The target is a bacterial RidA family protein.

Target sequence: MEKKILATEAAPRAIGPYSQGVVASGRLIFTAGQIAIDPEVGEVVKGDIRAQTRQVLENLRTILKSIGADLGNVVKTTVFLADMNDFAAMNEVYAEYFAAQCPARSTVEVSRLPKDVKVEIECIAVID

Starting binder: GVSLGEVMAAMELLKQALAQGDAKEVYKYAGEVLDMLEQMDDKEEAARIRAEVEELLDEYYEQLIERRRQNQ

Computed backbone of the complex, before any changes:
């Protein structure tokens, strides 16, 4: 498999924990969008956007680990926010999980999310 | 309205659950405290307590996740 980070001065620079693009090859993994359900409790965590983002990213990691992958295999994320004012706090937690060779990312605000959560994230990953 | 005394009693149960690492009890008592805070008349006090709860929960979830990783 291949994961190559694209970086060019001819387009707007990445100014956060994401890449302008990623070239990837291998077997594709598509996750369902994850919301902040604590698997031990079976309910959405009671914390704010930071706690929810953390649980979402751990849920994504757990899914990837089930097939021998990890967050380093992720090449694309899509972040859905209930409120774009939560972007900075979400981004702080996100950066703890994607510190280097970051996936490409889209972040959008939506009218509503399942169970009225604050954040949902899906990802695309590659393995050999 | 919900009194400060009632909120603080629920806070003690939440703090006990956090210390014990009991995820289901944390969910239960955090939910109860947050619901009580919505019903408090003193909105400034409710906001201060909410900030404390959210900080406690953030720290708890960080510790919980680390424990789960060490058990894998």

Every structure and binding effect here is computed rather than measured.

## Leu64→Phe

Is Leu64→Phe predicted to harm or help the complex? Harm it. Leu64, on binder helix 3, only grazes target Asp38 and Glu40, and phenylalanine leaves no reliable pose. A bulky nonpolar ring probably suits this acidic pair poorly. The starting binder remains the incumbent, the design to beat.

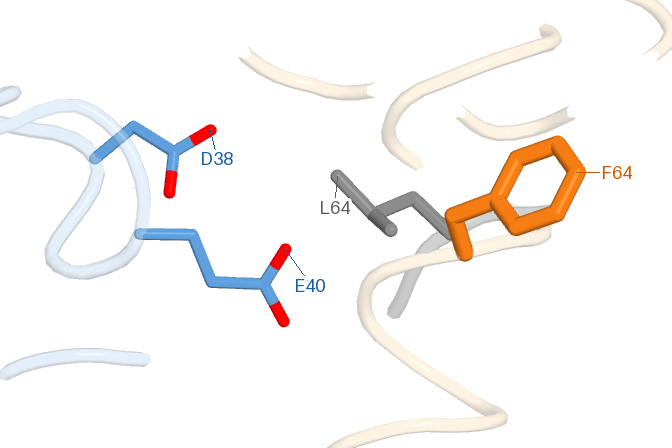
Leu64→Phe beside target Asp38 and Glu40, with the old side chain gray, the new one orange and target residues blue. Only one of the repeated predictions is pictured each time, with dashes for its possible hydrogen bonds; some don't hold up in repeat predictions, and the text doesn't count them.

## Ala23→Tyr

Does Ala23→Tyr improve predicted binding? No, it is a large regression. Ala23, on binder helix 2, rests against target Glu40. With tyrosine the binder cannot be placed confidently, suggesting too little room for a ring.

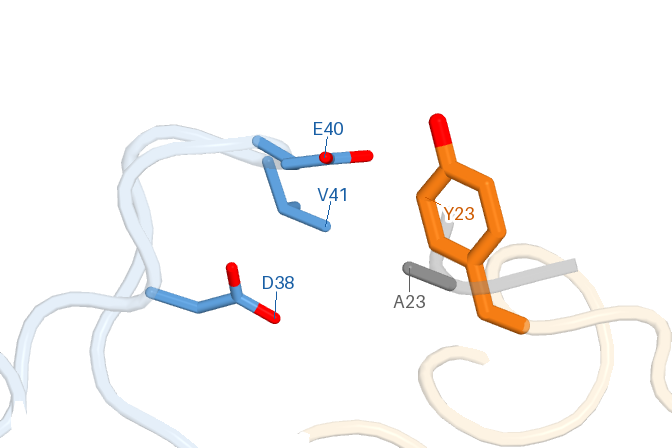
Ala23→Tyr near target Asp38, Glu40 and Val41.

## Lys24→Ile

Were the binder to carry Lys24→Ile, how would it fare? Likely far worse than the incumbent. This helix 2 lysine only brushes target Glu40 and Val41, yet replacing it makes docking uncertain. Such light contacts hardly explain the loss, though positive charge may help here.

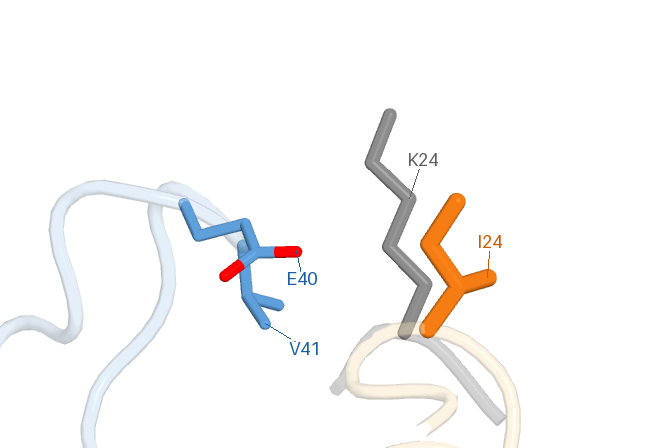
Lys24→Ile, overlaid on the incumbent's pose, near target Glu40 and Val41.

## Gly31→Asn

Is Gly31→Asn harmful or helpful to the modelled complex? Very harmful. Gly31, on binder helix 2, just reaches target Lys46. Asparagine yields no dependable pose, perhaps because it fills space that the lysine needs.

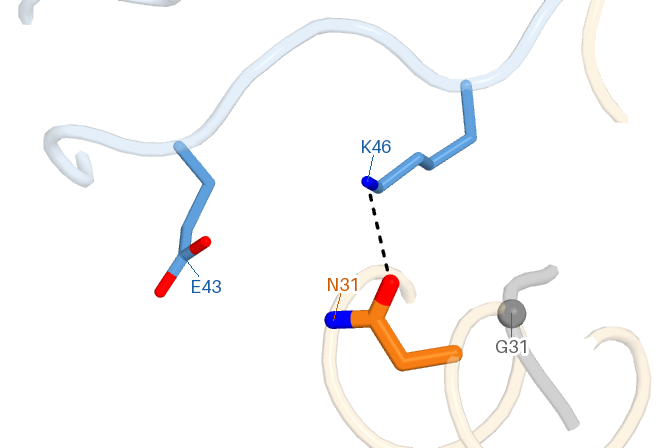
Gly31→Asn near target Glu43 and Lys46.

## Asp58→Pro

Does Asp58→Pro represent an improvement in computed binding? No, a severe regression. Binder Asp58 forms a salt bridge with target Arg54. Proline cannot, and probably distorts helix 3 too, since it lacks a backbone hydrogen bond donor. No convincing complex emerges.

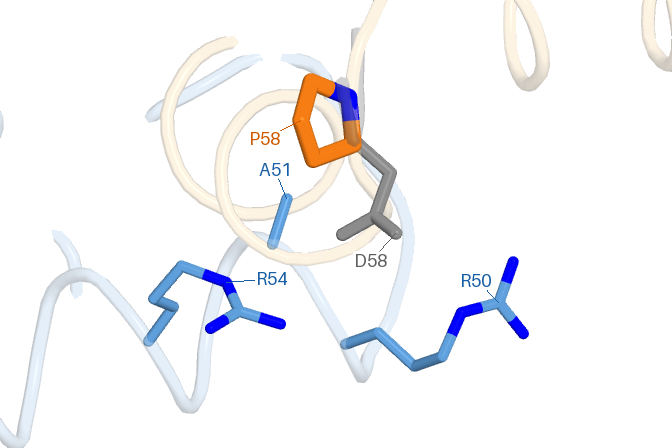
Asp58→Pro, overlaid on the incumbent's pose, near target Arg50, Ala51 and Arg54.

## Gly31→Asp

How would a binder with Gly31→Asp fare? Likely worse than the incumbent. Glycine's faint contact with target Lys46 again gives way to an uncertain pose. Attraction to that lysine might explain why aspartate costs less than asparagine, but neither seems to fit.

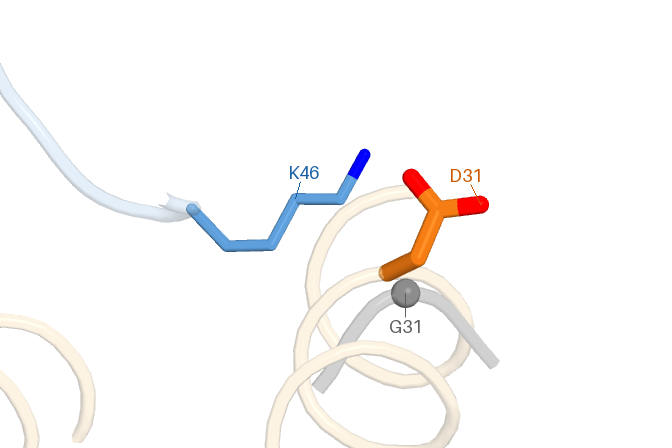
Gly31→Asp beside target Lys46.

## Arg68→Met

Is Arg68→Met expected to harm or help? Harm. Arg68, late in binder helix 3, forms salt bridges with target Asp38 and Glu40. Methionine is long but uncharged, which plausibly explains why the binder loses its defined placement.

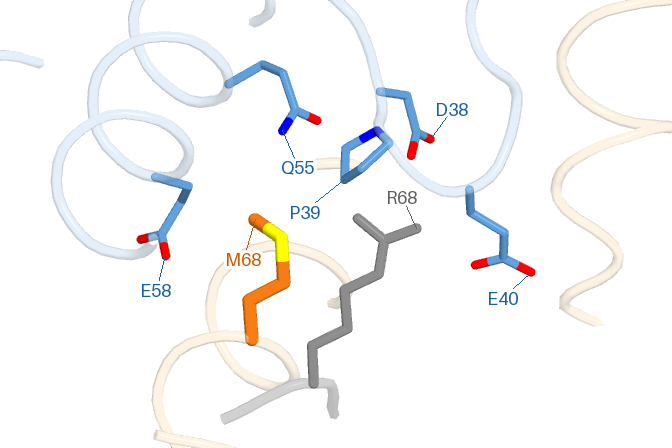
Arg68→Met, overlaid on the incumbent's pose, near target Asp38, Glu40, Gln55 and Glu58.

## Glu54→Ile

Does Glu54→Ile improve predicted binding? No; it is neither better nor worse, so the incumbent stays. Glu54, on binder helix 3, lies against the similarly charged target Asp48. Isoleucine removes that repulsion and touches target Gly47 and Asp48, but a nonpolar group beside an acid may offset the relief.

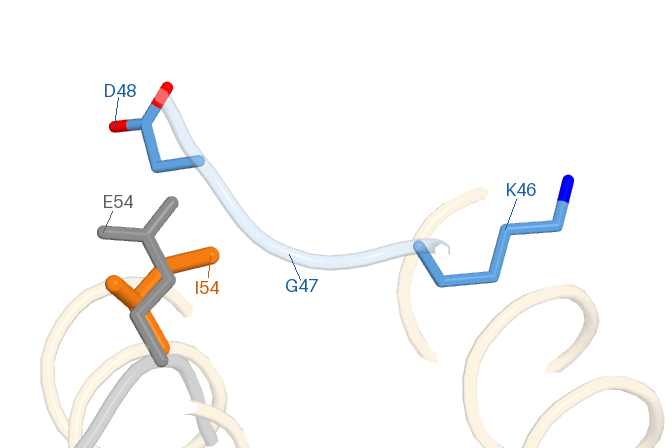
Glu54→Ile near target Lys46, Gly47 and Asp48.

## Lys28→Arg

Were the binder to carry Lys28→Arg, how would it compare? Likely on par with the incumbent, which stays. Neither residue at this helix 2 position holds a steady target contact. Elsewhere, binder Glu62 loses its salt bridge to target Arg54 without evident cost.

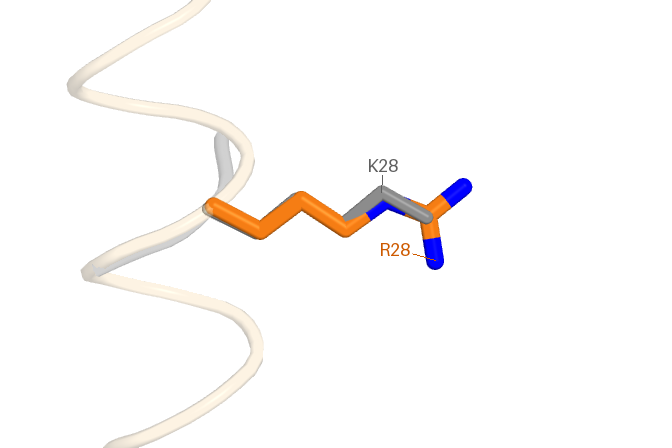
Lys28→Arg, with no target residue close enough to draw.

## Leu64→Arg

Is Leu64→Arg harmful or helpful to the predicted complex? Helpful, and this variant becomes the incumbent. Where leucine skims target Asp38 and Glu40, arginine forms salt bridges with both and lies against Glu40. Binder Arg68 gives up its bridge to target Asp38, but the new charge pairing apparently outweighs that loss.

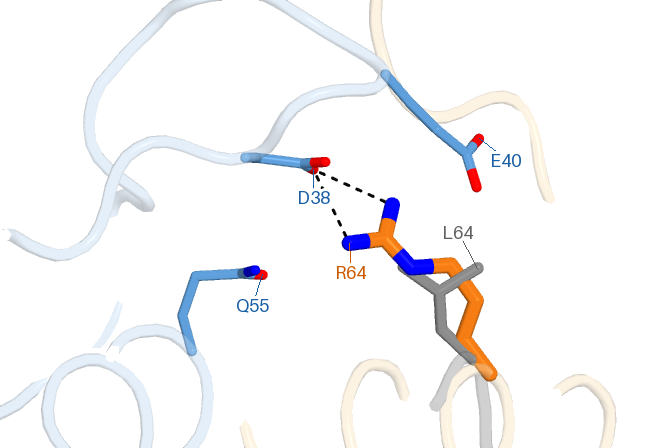
Leu64→Arg near target Asp38, Glu40 and Gln55.

## Leu57→Glu

Does Leu57→Glu improve modelled binding? No, it is a major regression. Leu57, on binder helix 3, presses against target Lys46. Although glutamate offers an opposite charge, the pose becomes unreliable, suggesting that the contact depends on the lysine's hydrocarbon stem.

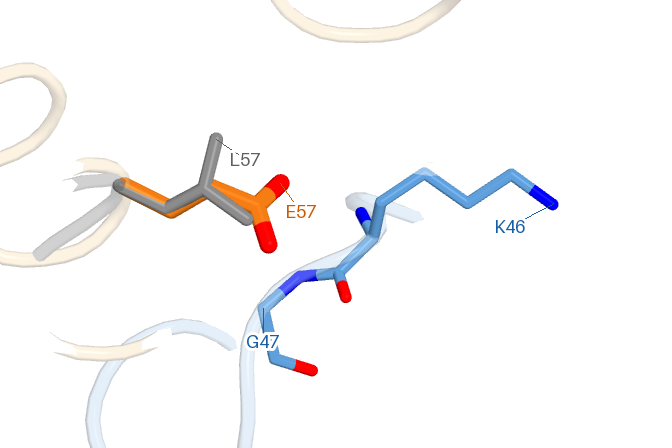
Leu57→Glu, overlaid on the incumbent's pose, near target Lys46 and Gly47.

## Glu54→Asn

How would a binder carrying Glu54→Asn fare? Likely better than the incumbent, which it replaces. Asparagine keeps the contact with target Asp48 while shedding glutamate's repelling charge. Since isoleucine brings no gain, being compact and polar probably matters as well as being neutral.

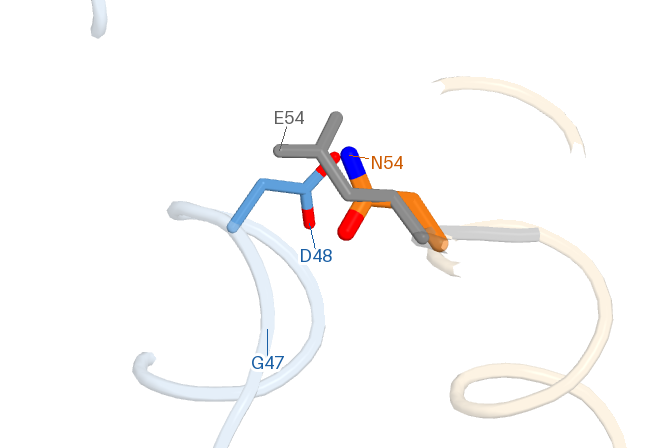
Glu54→Asn beside target Gly47 and Asp48.

## Asp58→Asn

Is Asp58→Asn predicted to harm or help? Help, and it is carried forward. In the current incumbent, binder Asp58 sits near another acid, target Asp48. Asparagine instead hydrogen bonds to that residue and to the target's Ala51 backbone, nestling against Arg50 and Ala51. Binder Tyr61 also gains a hydrogen bond to the backbone of target Lys46. Trading repulsion for hydrogen bonds plausibly explains the gain.

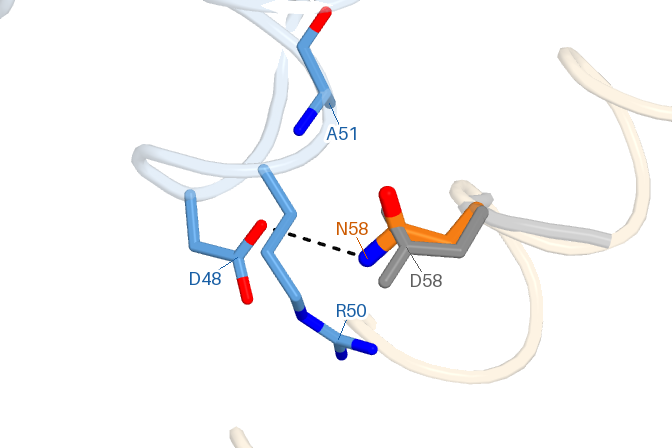
Asp58→Asn near target Asp48, Arg50 and Ala51.

## Tyr61→Glu

Does Tyr61→Glu improve computed binding? No, it falls far behind. Tyr61, on binder helix 3, covers target Val45 and Ala51 and hydrogen bonds to the Lys46 backbone. Glutamate retains only the Val45 contact and brings negative charge near target Asp38. Binder Tyr27 gains contacts, apparently too little compensation, while binder Ala23 and Arg64 lose some.

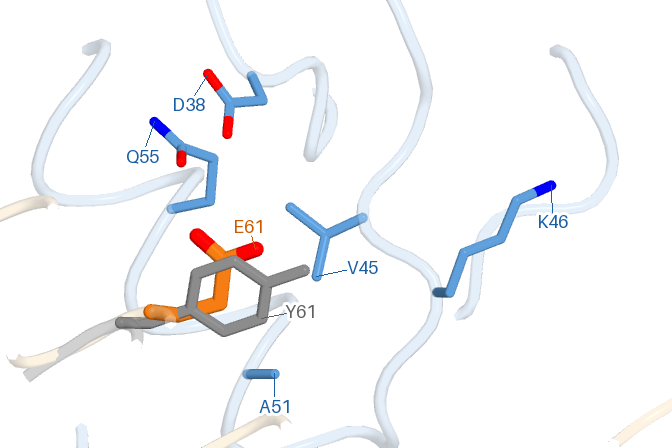
Tyr61→Glu near target Asp38, Val45, Lys46 and Ala51.

## Asn54→Thr

Were the binder to carry Asn54→Thr, how would it fare? Likely worse than the incumbent. Both residues touch target Asp48, but binder Tyr61 loses its hydrogen bond to target Lys46, and binder Arg64 its packing against target Glu40. Branched threonine may nudge the helix out of position.

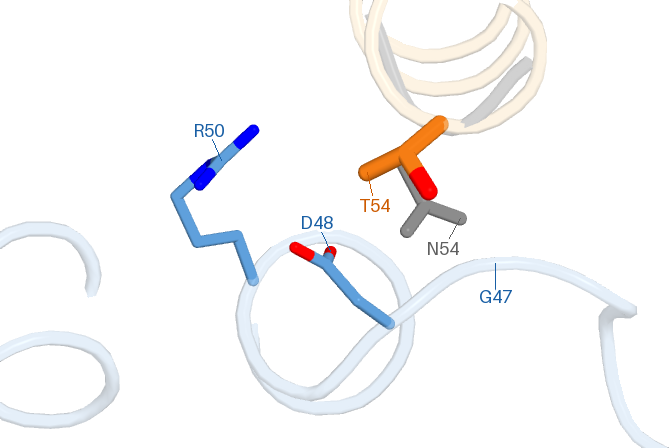
Asn54→Thr near target Gly47, Asp48 and Arg50.

## Leu57→Asp

Is Leu57→Asp harmful or helpful to the modelled complex? Very harmful. Without leucine against target Lys46, no trustworthy pose appears. Both acids fare badly here, strengthening the inference that this position needs nonpolar packing.

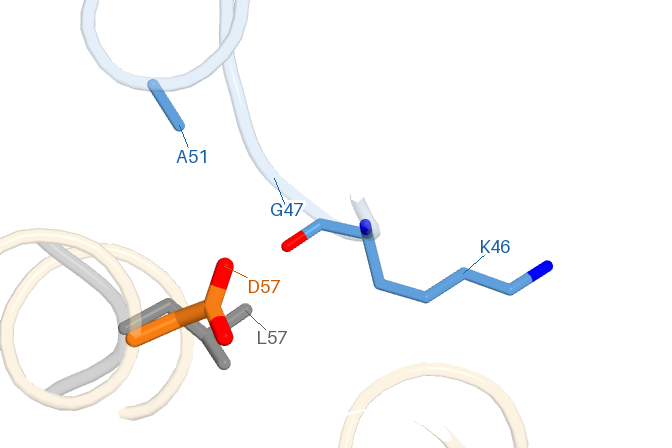
Leu57→Asp, overlaid on the incumbent's pose, near target Lys46, Gly47 and Ala51.

## Tyr27→Glu

Does Tyr27→Glu improve predicted binding? No, it is a steep regression. Tyr27, on binder helix 2, spans target Val41, Glu43 and Lys46. Glutamate keeps only the Lys46 packing and probably repels Glu43. Binder Leu57 and Arg68 gain contacts, but binder Ala23 parts from target Glu40, and binder Arg64 loses a hydrogen bond to target Gln55.

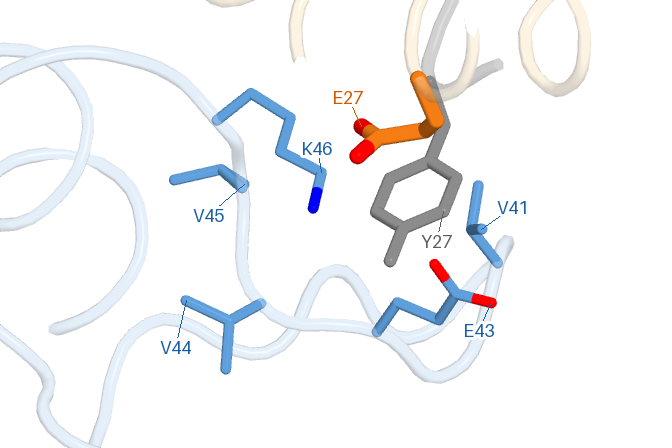
Tyr27→Glu near target Val41, Glu43 and Lys46.

## Leu34→Phe

How would a binder with Leu34→Phe compare? Likely better than the incumbent, and the replacement is kept. In the incumbent, this helix 2 leucine scarcely reaches target Lys46. Phenylalanine lies against both Lys46 and Gly47, seemingly filling a gap, and binder Asn54 gains a hydrogen bond to the backbone of target Asp48.

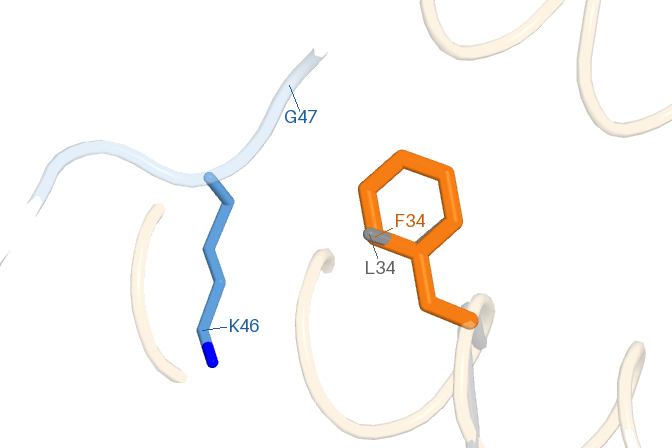
Leu34→Phe beside target Lys46 and Gly47.

## What the predictions favor

The best design carries Leu34→Phe + Glu54→Asn + Asp58→Asn + Leu64→Arg. It has a confidently modelled interface and is predicted to bind far better than the start.

Final binder: GVSLGEVMAAMELLKQALAQGDAKEVYKYAGEVFDMLEQMDDKEEAARIRAEVNELLNEYYEQRIERRRQNQ

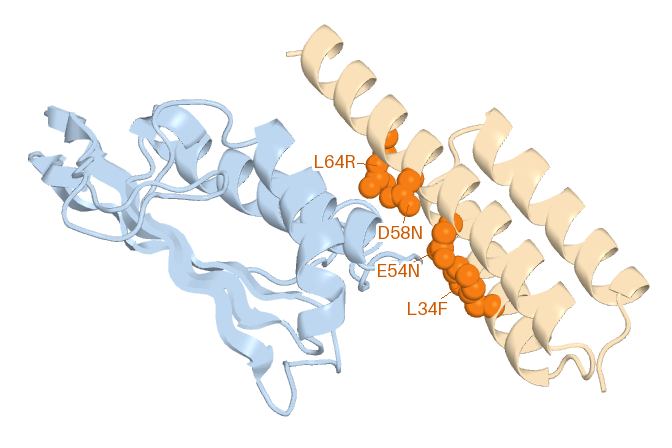
The final complex, with the target pale blue, the binder pale orange and side chains that differ from the start as orange spheres.

The predictions favor aromatic and nonpolar packing along the target loop from Val41 to Gly47, especially around Lys46, supplied by binder Tyr27, Phe34, Leu57 and Tyr61. Beside target Asp48, they favor neutral, hydrogen bonding asparagines at binder positions 54 and 58. Target Asp38 and Glu40 are best met by positive charge from binder Arg64 and Arg68.

They also favor keeping binder Ala23 and Gly31 small and retaining Lys24. They disfavor acids at binder positions 27, 57 and 61, despite the nearby target lysine, as well as threonine at 54, proline at 58 and nonpolar side chains at 64 or 68.